Designing a nanobody against CheY

How can one binder suit a surface that is both charged and greasy? This site on the chemotaxis protein CheY from Geobacteraceae sets acidic side chains, which are costly to bury without a partner, beside hydrophobic ones, which favor close packing. Every structure here, like every gain, loss or neutral effect, is a computational estimate rather than a measurement.

Target sequence: MGGNFVVKRRVLIVDDTADIRLMLRYLIERENYEIVAEAADGVEAVERFFECRPDITIMDIDLPFKSGVQAAREILSRNGGARIIFCSGTAKHQELSELGSGGELPSFIRKPFLPAQLYRAMDMQC

Starting nanobody: QVQLVESGGGSVQAGGSLRLSCAASGYTLSGYINAWFRQAPGKGDERVAVIMEWVGFTNYADSVKGRFTISQDNAKNTVYLQMNSLKPEDTALYYCASLDAATSRSGKYNWGQGTQVTVSS

A model of the two together, with the target as the first chain:
């Protein structure tokens, strides 16, 4: 038996608050994940997604220039298999129901969240 | 109605210590991103330390790492900055800031008025 490589799942984090991105990096890099890019707005989120092709995208909804929902819609229209986990302080995002392409709804975590809630959402199967 | 009031500033010799306090009123600090910033004369604002108590996360500017400690007492609704091994370059107006993590956007911090820290050689 050869040795088994543990391949870290690749993560894009998107939030316009720098300290939230630092906190997410801290929580995520402590586990078997790798942060491959960060973005501070919805336009940058789409760009980083296609540049780095992450396995998981942690996406704030309230972003400047292009909302997280708009960014997710654009990503999913070009990559229907993309795994996006939304983070938001509000549960009233009617637009989320329209993102259920491929039969699977995007995951959602309400801010402020406990680390365990983040890890559960990230560990759910693709 | 949201207010942040800093205290504990003053003058100290290099190598000394000070403890800053930031008392919040009009809301509870739990669930908020709470931070200390400083502004030295002729310089822009620097985020010195941040705490997200509900996740157990803290982060520090490289210039103060190992010397400063941010902490939060939810019962007193107060954030602290313990500053040790102070240097003349730590001289600045220190102010606390608070951001509701649930509805936050960059630049929407509630700000205190500040407390002056002066470190002499």
């Amino acid at each position: 038996m050869g040795g088994n490589f543990v391949v870290k799942r690749r993560v894009l984090i998107v939030d316009d608050t720098a300290d939230i991105r630092l906190m997410l990096r801290y929580l995520i890099e402590r586990e078997n994940y790798e942060i491959v890019a960060e973005a501070a707005d919805g336009v940058e989120a789409v760009e980083r997604f296609f540049e780095c092709r992450p396995d998981i995208t942690i996406m704030d909804i309230d972003l400047p220039f292009k909302s997280g929902v708009q960014a997710a819609r654009e990503i999913l229209s070009r990559n229907g298999g993309a795994r996006i986990i939304f983070c938001s302080g509000t549960a009233k995002h009617q637009e989320l129901s329209e993102l259920g392409s491929g039969g699977e709804l995007p995951s959602f975590i309400r801010k402020p969240f406990l680390p365990a809630q983040l890890y559960r959402a990230m560990d759910m199967q693709c | 109605q949201v207010q942040l009031v800093e205290s504990g500033g003053g003058s100290v010799q290099a190598g000394g210590s000070l403890r800053l306090s930031c008392a919040a009123s009009g809301y509870t600090l739990s669930g908020y991103i709470n931070a200390w910033f400083r502004q030295a004369p002729g310089k822009g604002d620097e985020r010195v330390a941040v705490i997200m108590e509900w996740v157990g996360f803290t982060n520090y500017a490289d210039s103060v790492k190992g010397r400063f400690t941010i902490s939060q007492d939810n019962a007193k609704n107060t954030v602290y900055l313990q500053m040790n091994s102070l240097k003349p370059e730590d001289t600045a107006l220190y102010y606390c800031a608070s951001l509701d993590a649930a509805t936050s956007r960059s630049g929407k911090y509630n700000w205190g008025q500040g407390t002056q820290v002066t470190v002499s050689s």

Residues are numbered sequentially along each chain, not by an antibody convention. Substitutions are always in the nanobody, whose binding loops are CDR1, CDR2 and CDR3. Each design is built on the running best, initially the starting sequence, and compared with it.

1. Problem: What follows from R to E at position 105 and S to R at position 106, both in CDR3? Solution: Predicted binding is reduced. R105 forms salt bridges with target D16 and D62, whereas E105 puts a negative charge beside D16. R106 adds a backbone hydrogen bond to D16. Charge repulsion is the likely cost, though the substitutions are not separated.

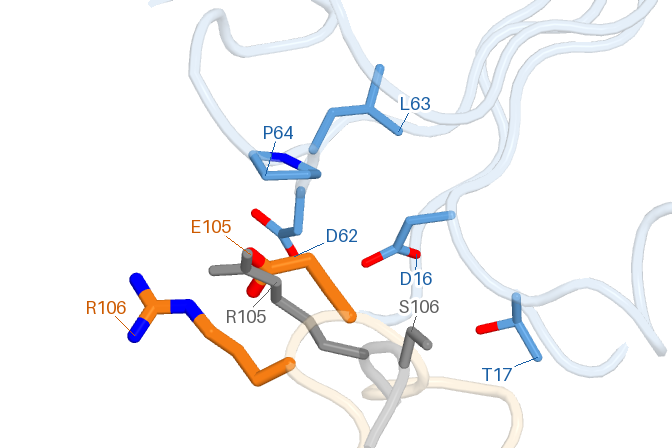
R to E at position 105 and S to R at position 106 near target D16 and D62, with old side chains gray, new ones orange and target residues blue. The close-ups each come from a single predicted structure, whose polar contacts are dashed; the description keeps to bonds found in a majority of the models.

2. Problem: How does L to R at position 99, in CDR3, fare? Solution: It is predicted to boost binding and becomes the running best. L99 only grazes target T17, while the longer, polar R99 packs against it and forms a hydrogen bond. Binder W54 also trades a hydrogen bond to the target F113 backbone for packing against M23 and F113.

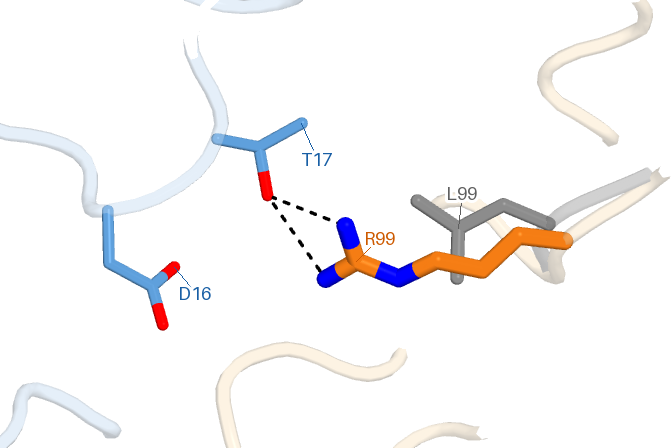
L to R at position 99, with target D16 and T17.

3. Problem: What about I to V at position 33, in CDR1? Solution: The substitution is computed to be unfavorable. I33 rests against target I20, which valine, one carbon smaller, scarcely reaches. This hydrophobic contact seems to need the extra length.

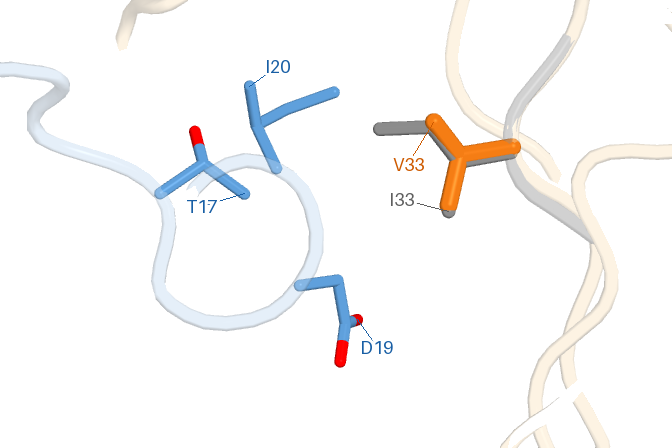
I to V at position 33, with target T17, D19 and I20.

4. Problem: What does A to Y at position 102, in CDR3, do? Solution: Predicted binding is greatly reduced. Tyrosine keeps alanine's contact with target G89, adds a backbone hydrogen bond there and reaches K111 and P112. However, binder W54 returns to its earlier hydrogen bond and leaves target M23, and both W54 and binder V55 lose their packing on F113. The bulky ring may displace a more valuable contact.

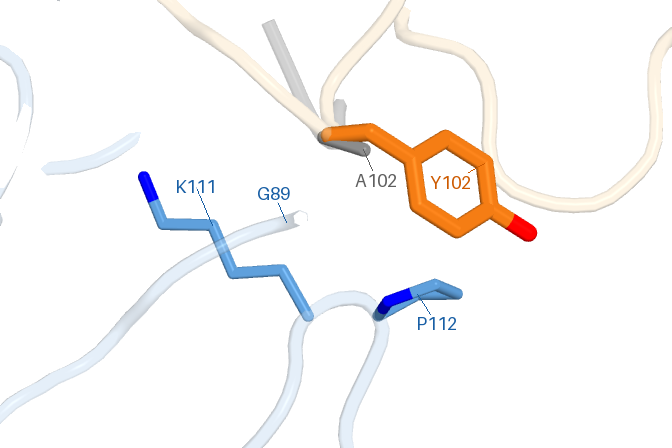
A to Y at position 102, with target G89, K111 and P112.

5. Problem: How does V to H at position 50, in CDR2, compare? Solution: It is predicted to diminish binding sharply. Both residues pack against target D19, so the local contact explains little. Binder W54 and V55 lose the same packing as in design 4, suggesting that the larger, polar ring disturbs the loop's fit.

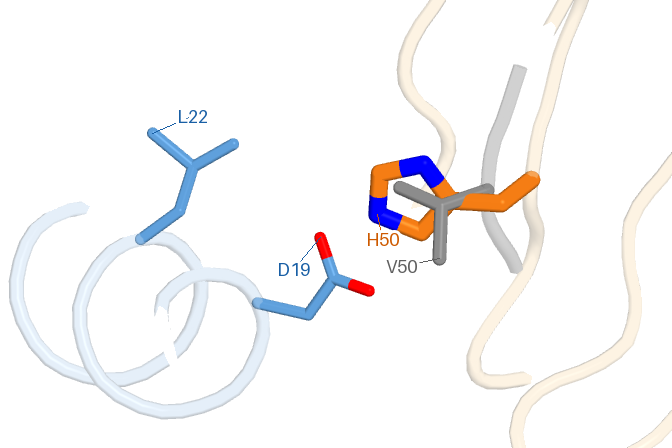
V to H at position 50, with target D19 and L22.

6. Problem: What comes of F to W at position 57, in CDR2, with A to L at position 101, in CDR3? Solution: The pair is computed to be favorable and joins R99 in the running best. W57 lays a broader ring over the target residues that F57 touches: L22, M23 and Y26. L101 reaches target I20, whereas alanine only brushes K111. Either may help by burying more hydrophobic surface.

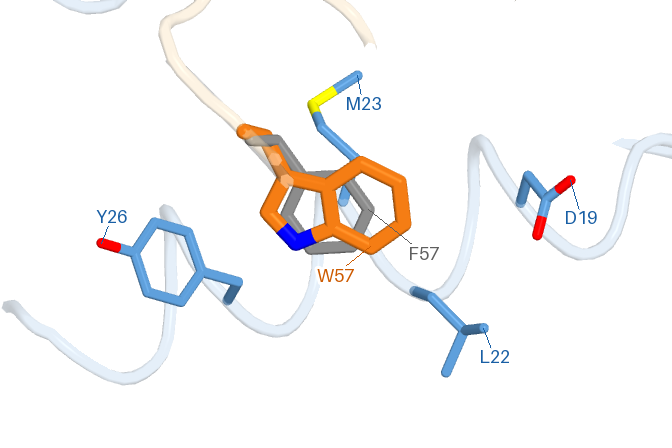
F to W at position 57, with target D19, L22, M23 and Y26.

7. Problem: What happens with I to H at position 33 and W to V at position 54, in CDR2? Solution: Predicted binding is much reduced. I33 covers target I20 and W54 spans target M23, P112 and F113, but the new design cannot be placed reliably on CheY. Two hydrophobic contacts are altered at once, so this result alone cannot apportion the loss.

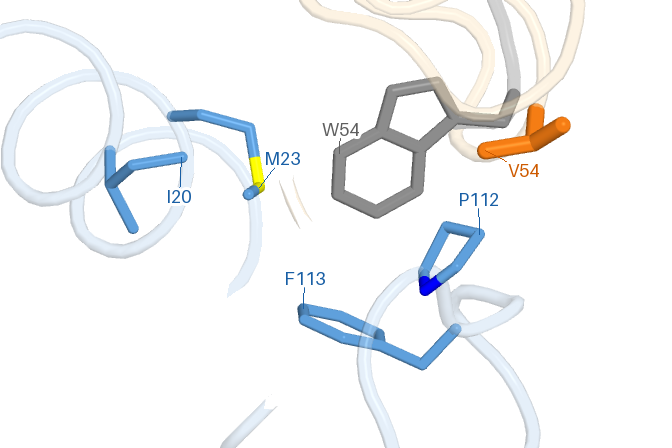
W to V at position 54, with target I20, M23, P112 and F113.

8. Problem: What is the effect of W to Y at position 54? Solution: It is computed to be strongly unfavorable. Tyrosine retains target P112 but gives up M23 and F113. A single ring apparently cannot bridge helix and loop as tryptophan's fused rings do.

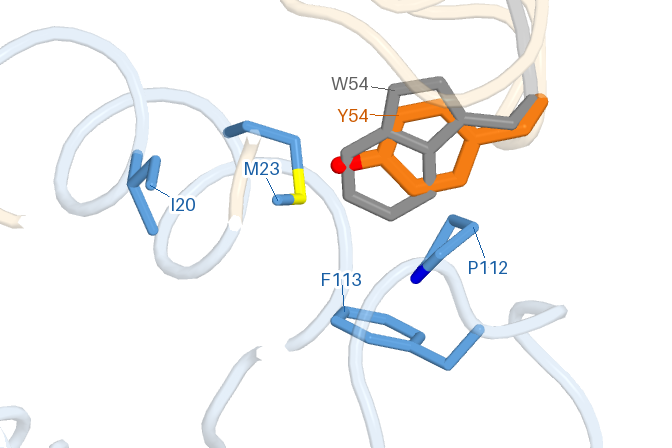
W to Y at position 54, with target I20, M23, P112 and F113.

9. Problem: And W to V at position 54 alone? Solution: This is predicted to diminish binding greatly. Again no dependable bound arrangement emerges, probably because valine is too small to replace tryptophan's packing. This substitution could account for design 7 by itself, leaving the effect of H33 unknown.

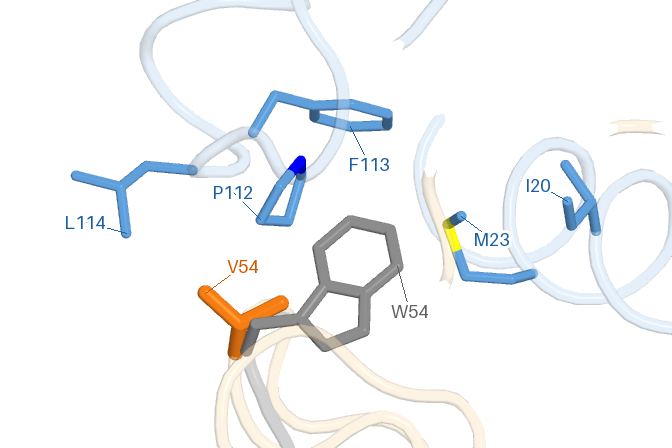
W to V at position 54, with target I20, M23, P112, F113 and L114.

10. Problem: How does L to V at position 101 fare? Solution: Predicted binding is essentially unchanged, and the running best keeps leucine. Valine exchanges contact with target I20 for K111 and P112, which seems an even trade.

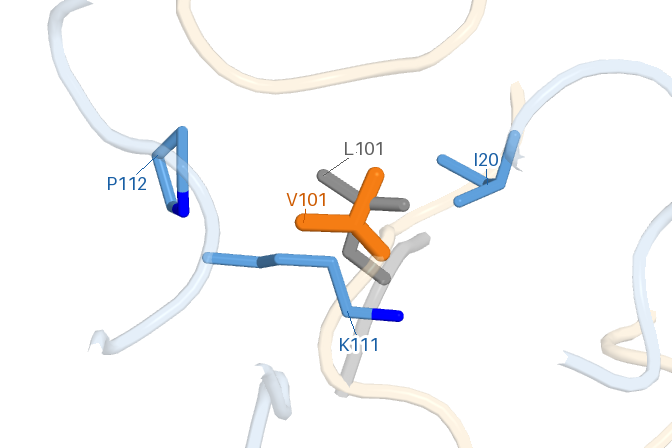
L to V at position 101, with target I20, K111 and P112.

11. Problem: What does I to P at position 33 bring? Solution: It is computed to be highly unfavorable. Proline hardly meets target I20, and binder W54 and V55 lose packing as in design 4, despite a new salt bridge from binder R99 to target D16. Like valine, proline lacks reach, and it may also strain the backbone.

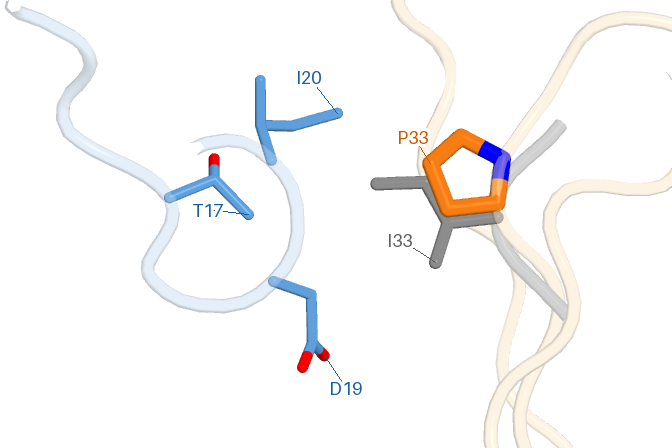
I to P at position 33, with target T17, D19 and I20.

12. Problem: What results from W to Y at position 54 with L to A at position 101? Solution: Predicted binding is reduced. Y54 again holds only target P112, and A101 merely skims the I20 that leucine covers. The loss is milder than with Y54 alone, which the contacts do not explain.

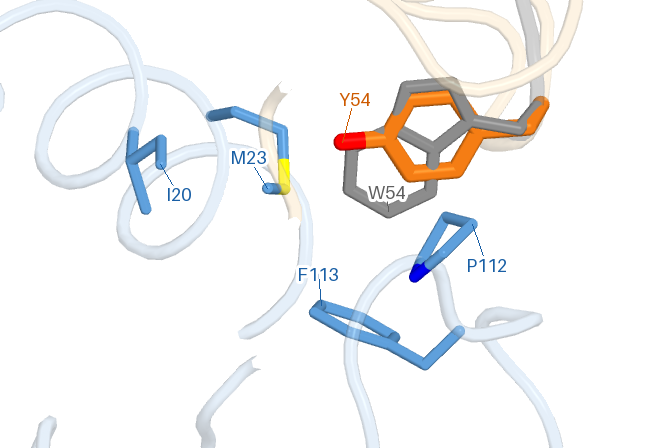
W to Y at position 54, with target I20, M23, P112 and F113.

13. Problem: What about Y to H at position 32, in CDR1? Solution: Predicted binding is improved, and H32 enters the running best. Neither residue touches the target consistently, so the contacts offer no reason. An effect on loop shape is possible.

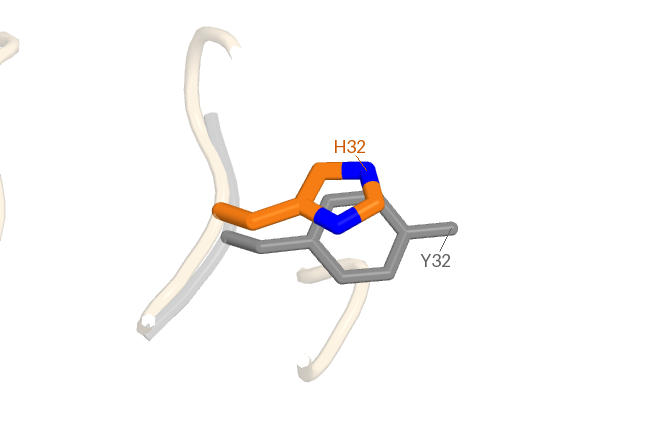
Y to H at position 32, with no target residue near enough to draw.

14. Problem: How do G to S at position 31, in CDR1, and W to I at position 57 perform together? Solution: They are predicted to diminish binding sharply. Serine firms up glycine's faint contact with target P112. Isoleucine keeps target M23 and Y26 but loses D19 and L22, and binder W54 leaves M23. Losing the broad ring is a plausible cause, though S31 may contribute.

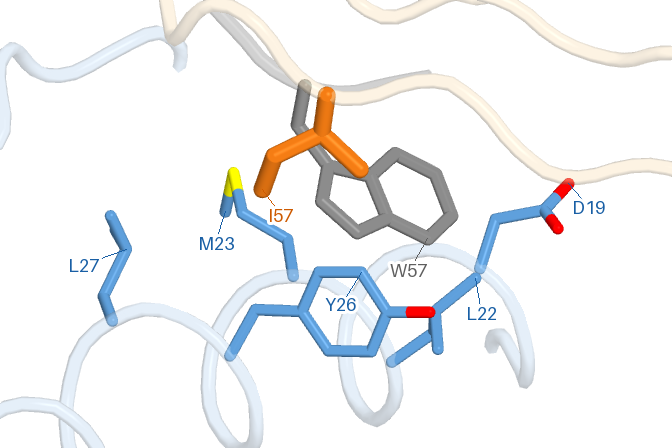
W to I at position 57, with target D19, L22, M23, Y26 and L27.

15. Problem: What follows from R to L at position 99? Solution: The reversal is computed to be unfavorable. The hydrogen bond and packing with target T17 disappear, and leucine finds no lasting partner. This agrees with design 2 in favoring a long, polar side chain here.

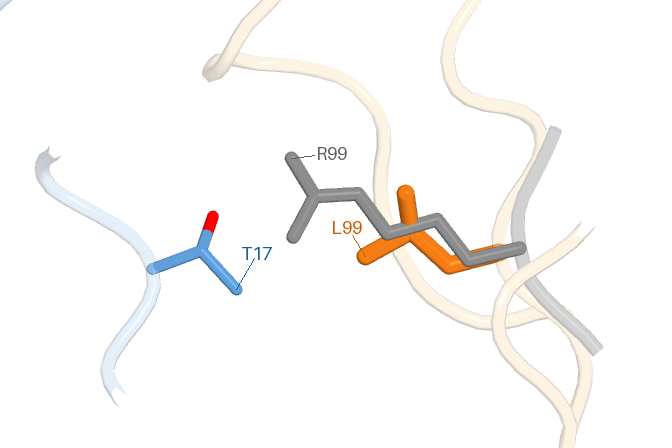
R to L at position 99, with target T17.

16. Problem: What do L to R at position 101 and S to Y at position 104, both in CDR3, do? Solution: Predicted binding is greatly reduced. Leucine packs against target I20 and K111, while arginine only brushes K111, whose positive charge it shares. Tyrosine, like serine, makes only glancing contact, and binder R99 loses target T17. Either substitution could be unsettling the loop.

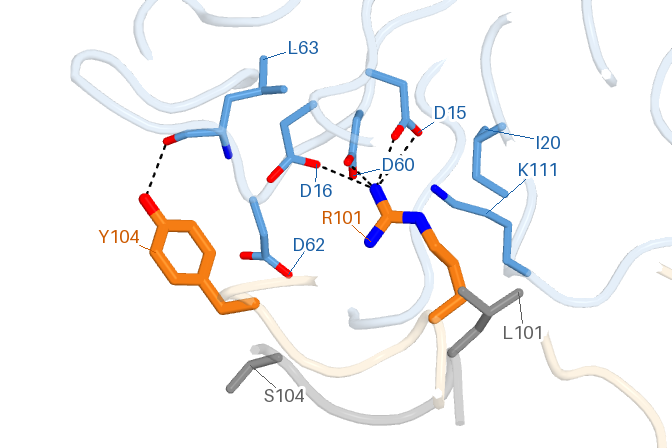
L to R at position 101 and S to Y at position 104, with target residues including D16, I20, D62 and K111.

17. Problem: What about L to Y at position 101 with S to M at position 104? Solution: The pair is computed to be strongly unfavorable. Y101 keeps leucine's partners, adds target P112 and F113, and makes a backbone hydrogen bond with K111, while M104 finds no stable contact. Binder W54 and V55 lose packing as in design 4. Tyrosine may crowd them, though methionine's share is unknown.

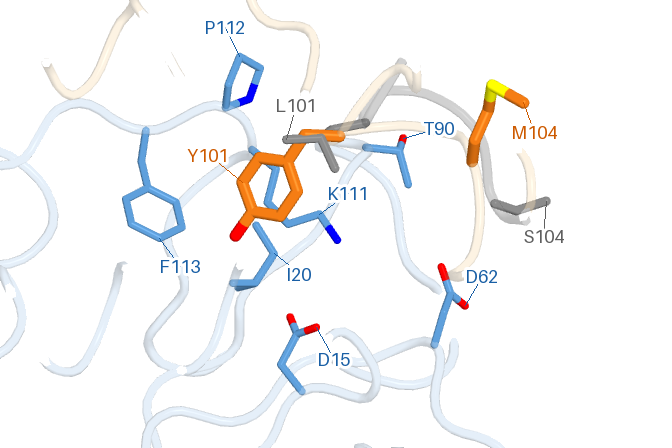
L to Y at position 101 and S to M at position 104, with target residues including I20, K111, P112 and F113.

18. Problem: How does G to D at position 56, in CDR2, compare? Solution: Predicted binding is about the same, so glycine stays. It makes no persistent contact, and aspartate only grazes target Y26, suggesting a position at the rim. Binder R99 loses its packing on target T17 without evident cost.

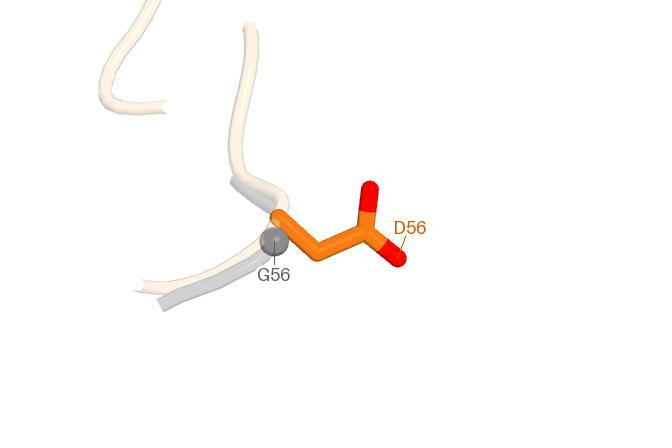
G to D at position 56, with no target residue near enough to draw.

The overall best is design 13, which carries H32, W57, R99 and L101. Its interface is modelled with confidence, and its predicted binding is greatly improved over the start.

Final nanobody: QVQLVESGGGSVQAGGSLRLSCAASGYTLSGHINAWFRQAPGKGDERVAVIMEWVGWTNYADSVKGRFTISQDNAKNTVYLQMNSLKPEDTALYYCASRDLATSRSGKYNWGQGTQVTVSS

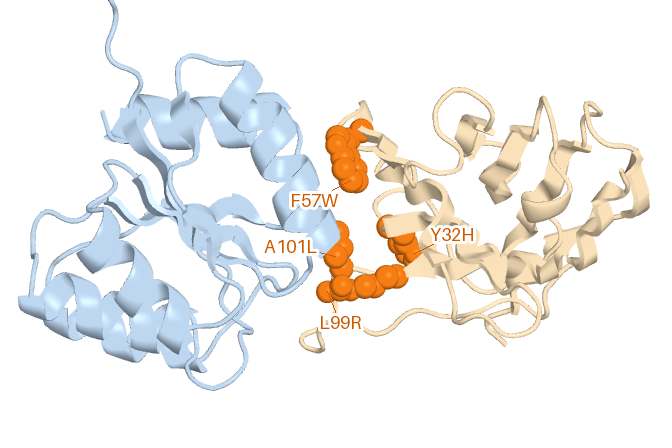
The final complex, with the target pale blue, the binder pale orange and side chains that differ from the start as orange spheres.

What does this target want? The predictions favor a hydrophobic core, with binder W54 bridging target M23, P112 and F113, supported by M52 and V55. They favor a broad aromatic at binder position 57 over target L22, M23 and Y26, isoleucine at 33 against target I20, and leucine or valine at 101. At the polar edge, they favor binder R99 beside target T17, and the final model retains a salt bridge from framework R47 to target D19. Histidine at binder position 32 is preferred for reasons that remain unclear.

The predictions disfavor smaller side chains at binder positions 33 and 54, histidine at 50 and tyrosine at 102. Less certainly, because these changes come in pairs, they disfavor an acid at 105 and bulky residues at 101 and 104. New contacts elsewhere repeatedly fail to compensate when W54 loses its packing against target M23 and F113.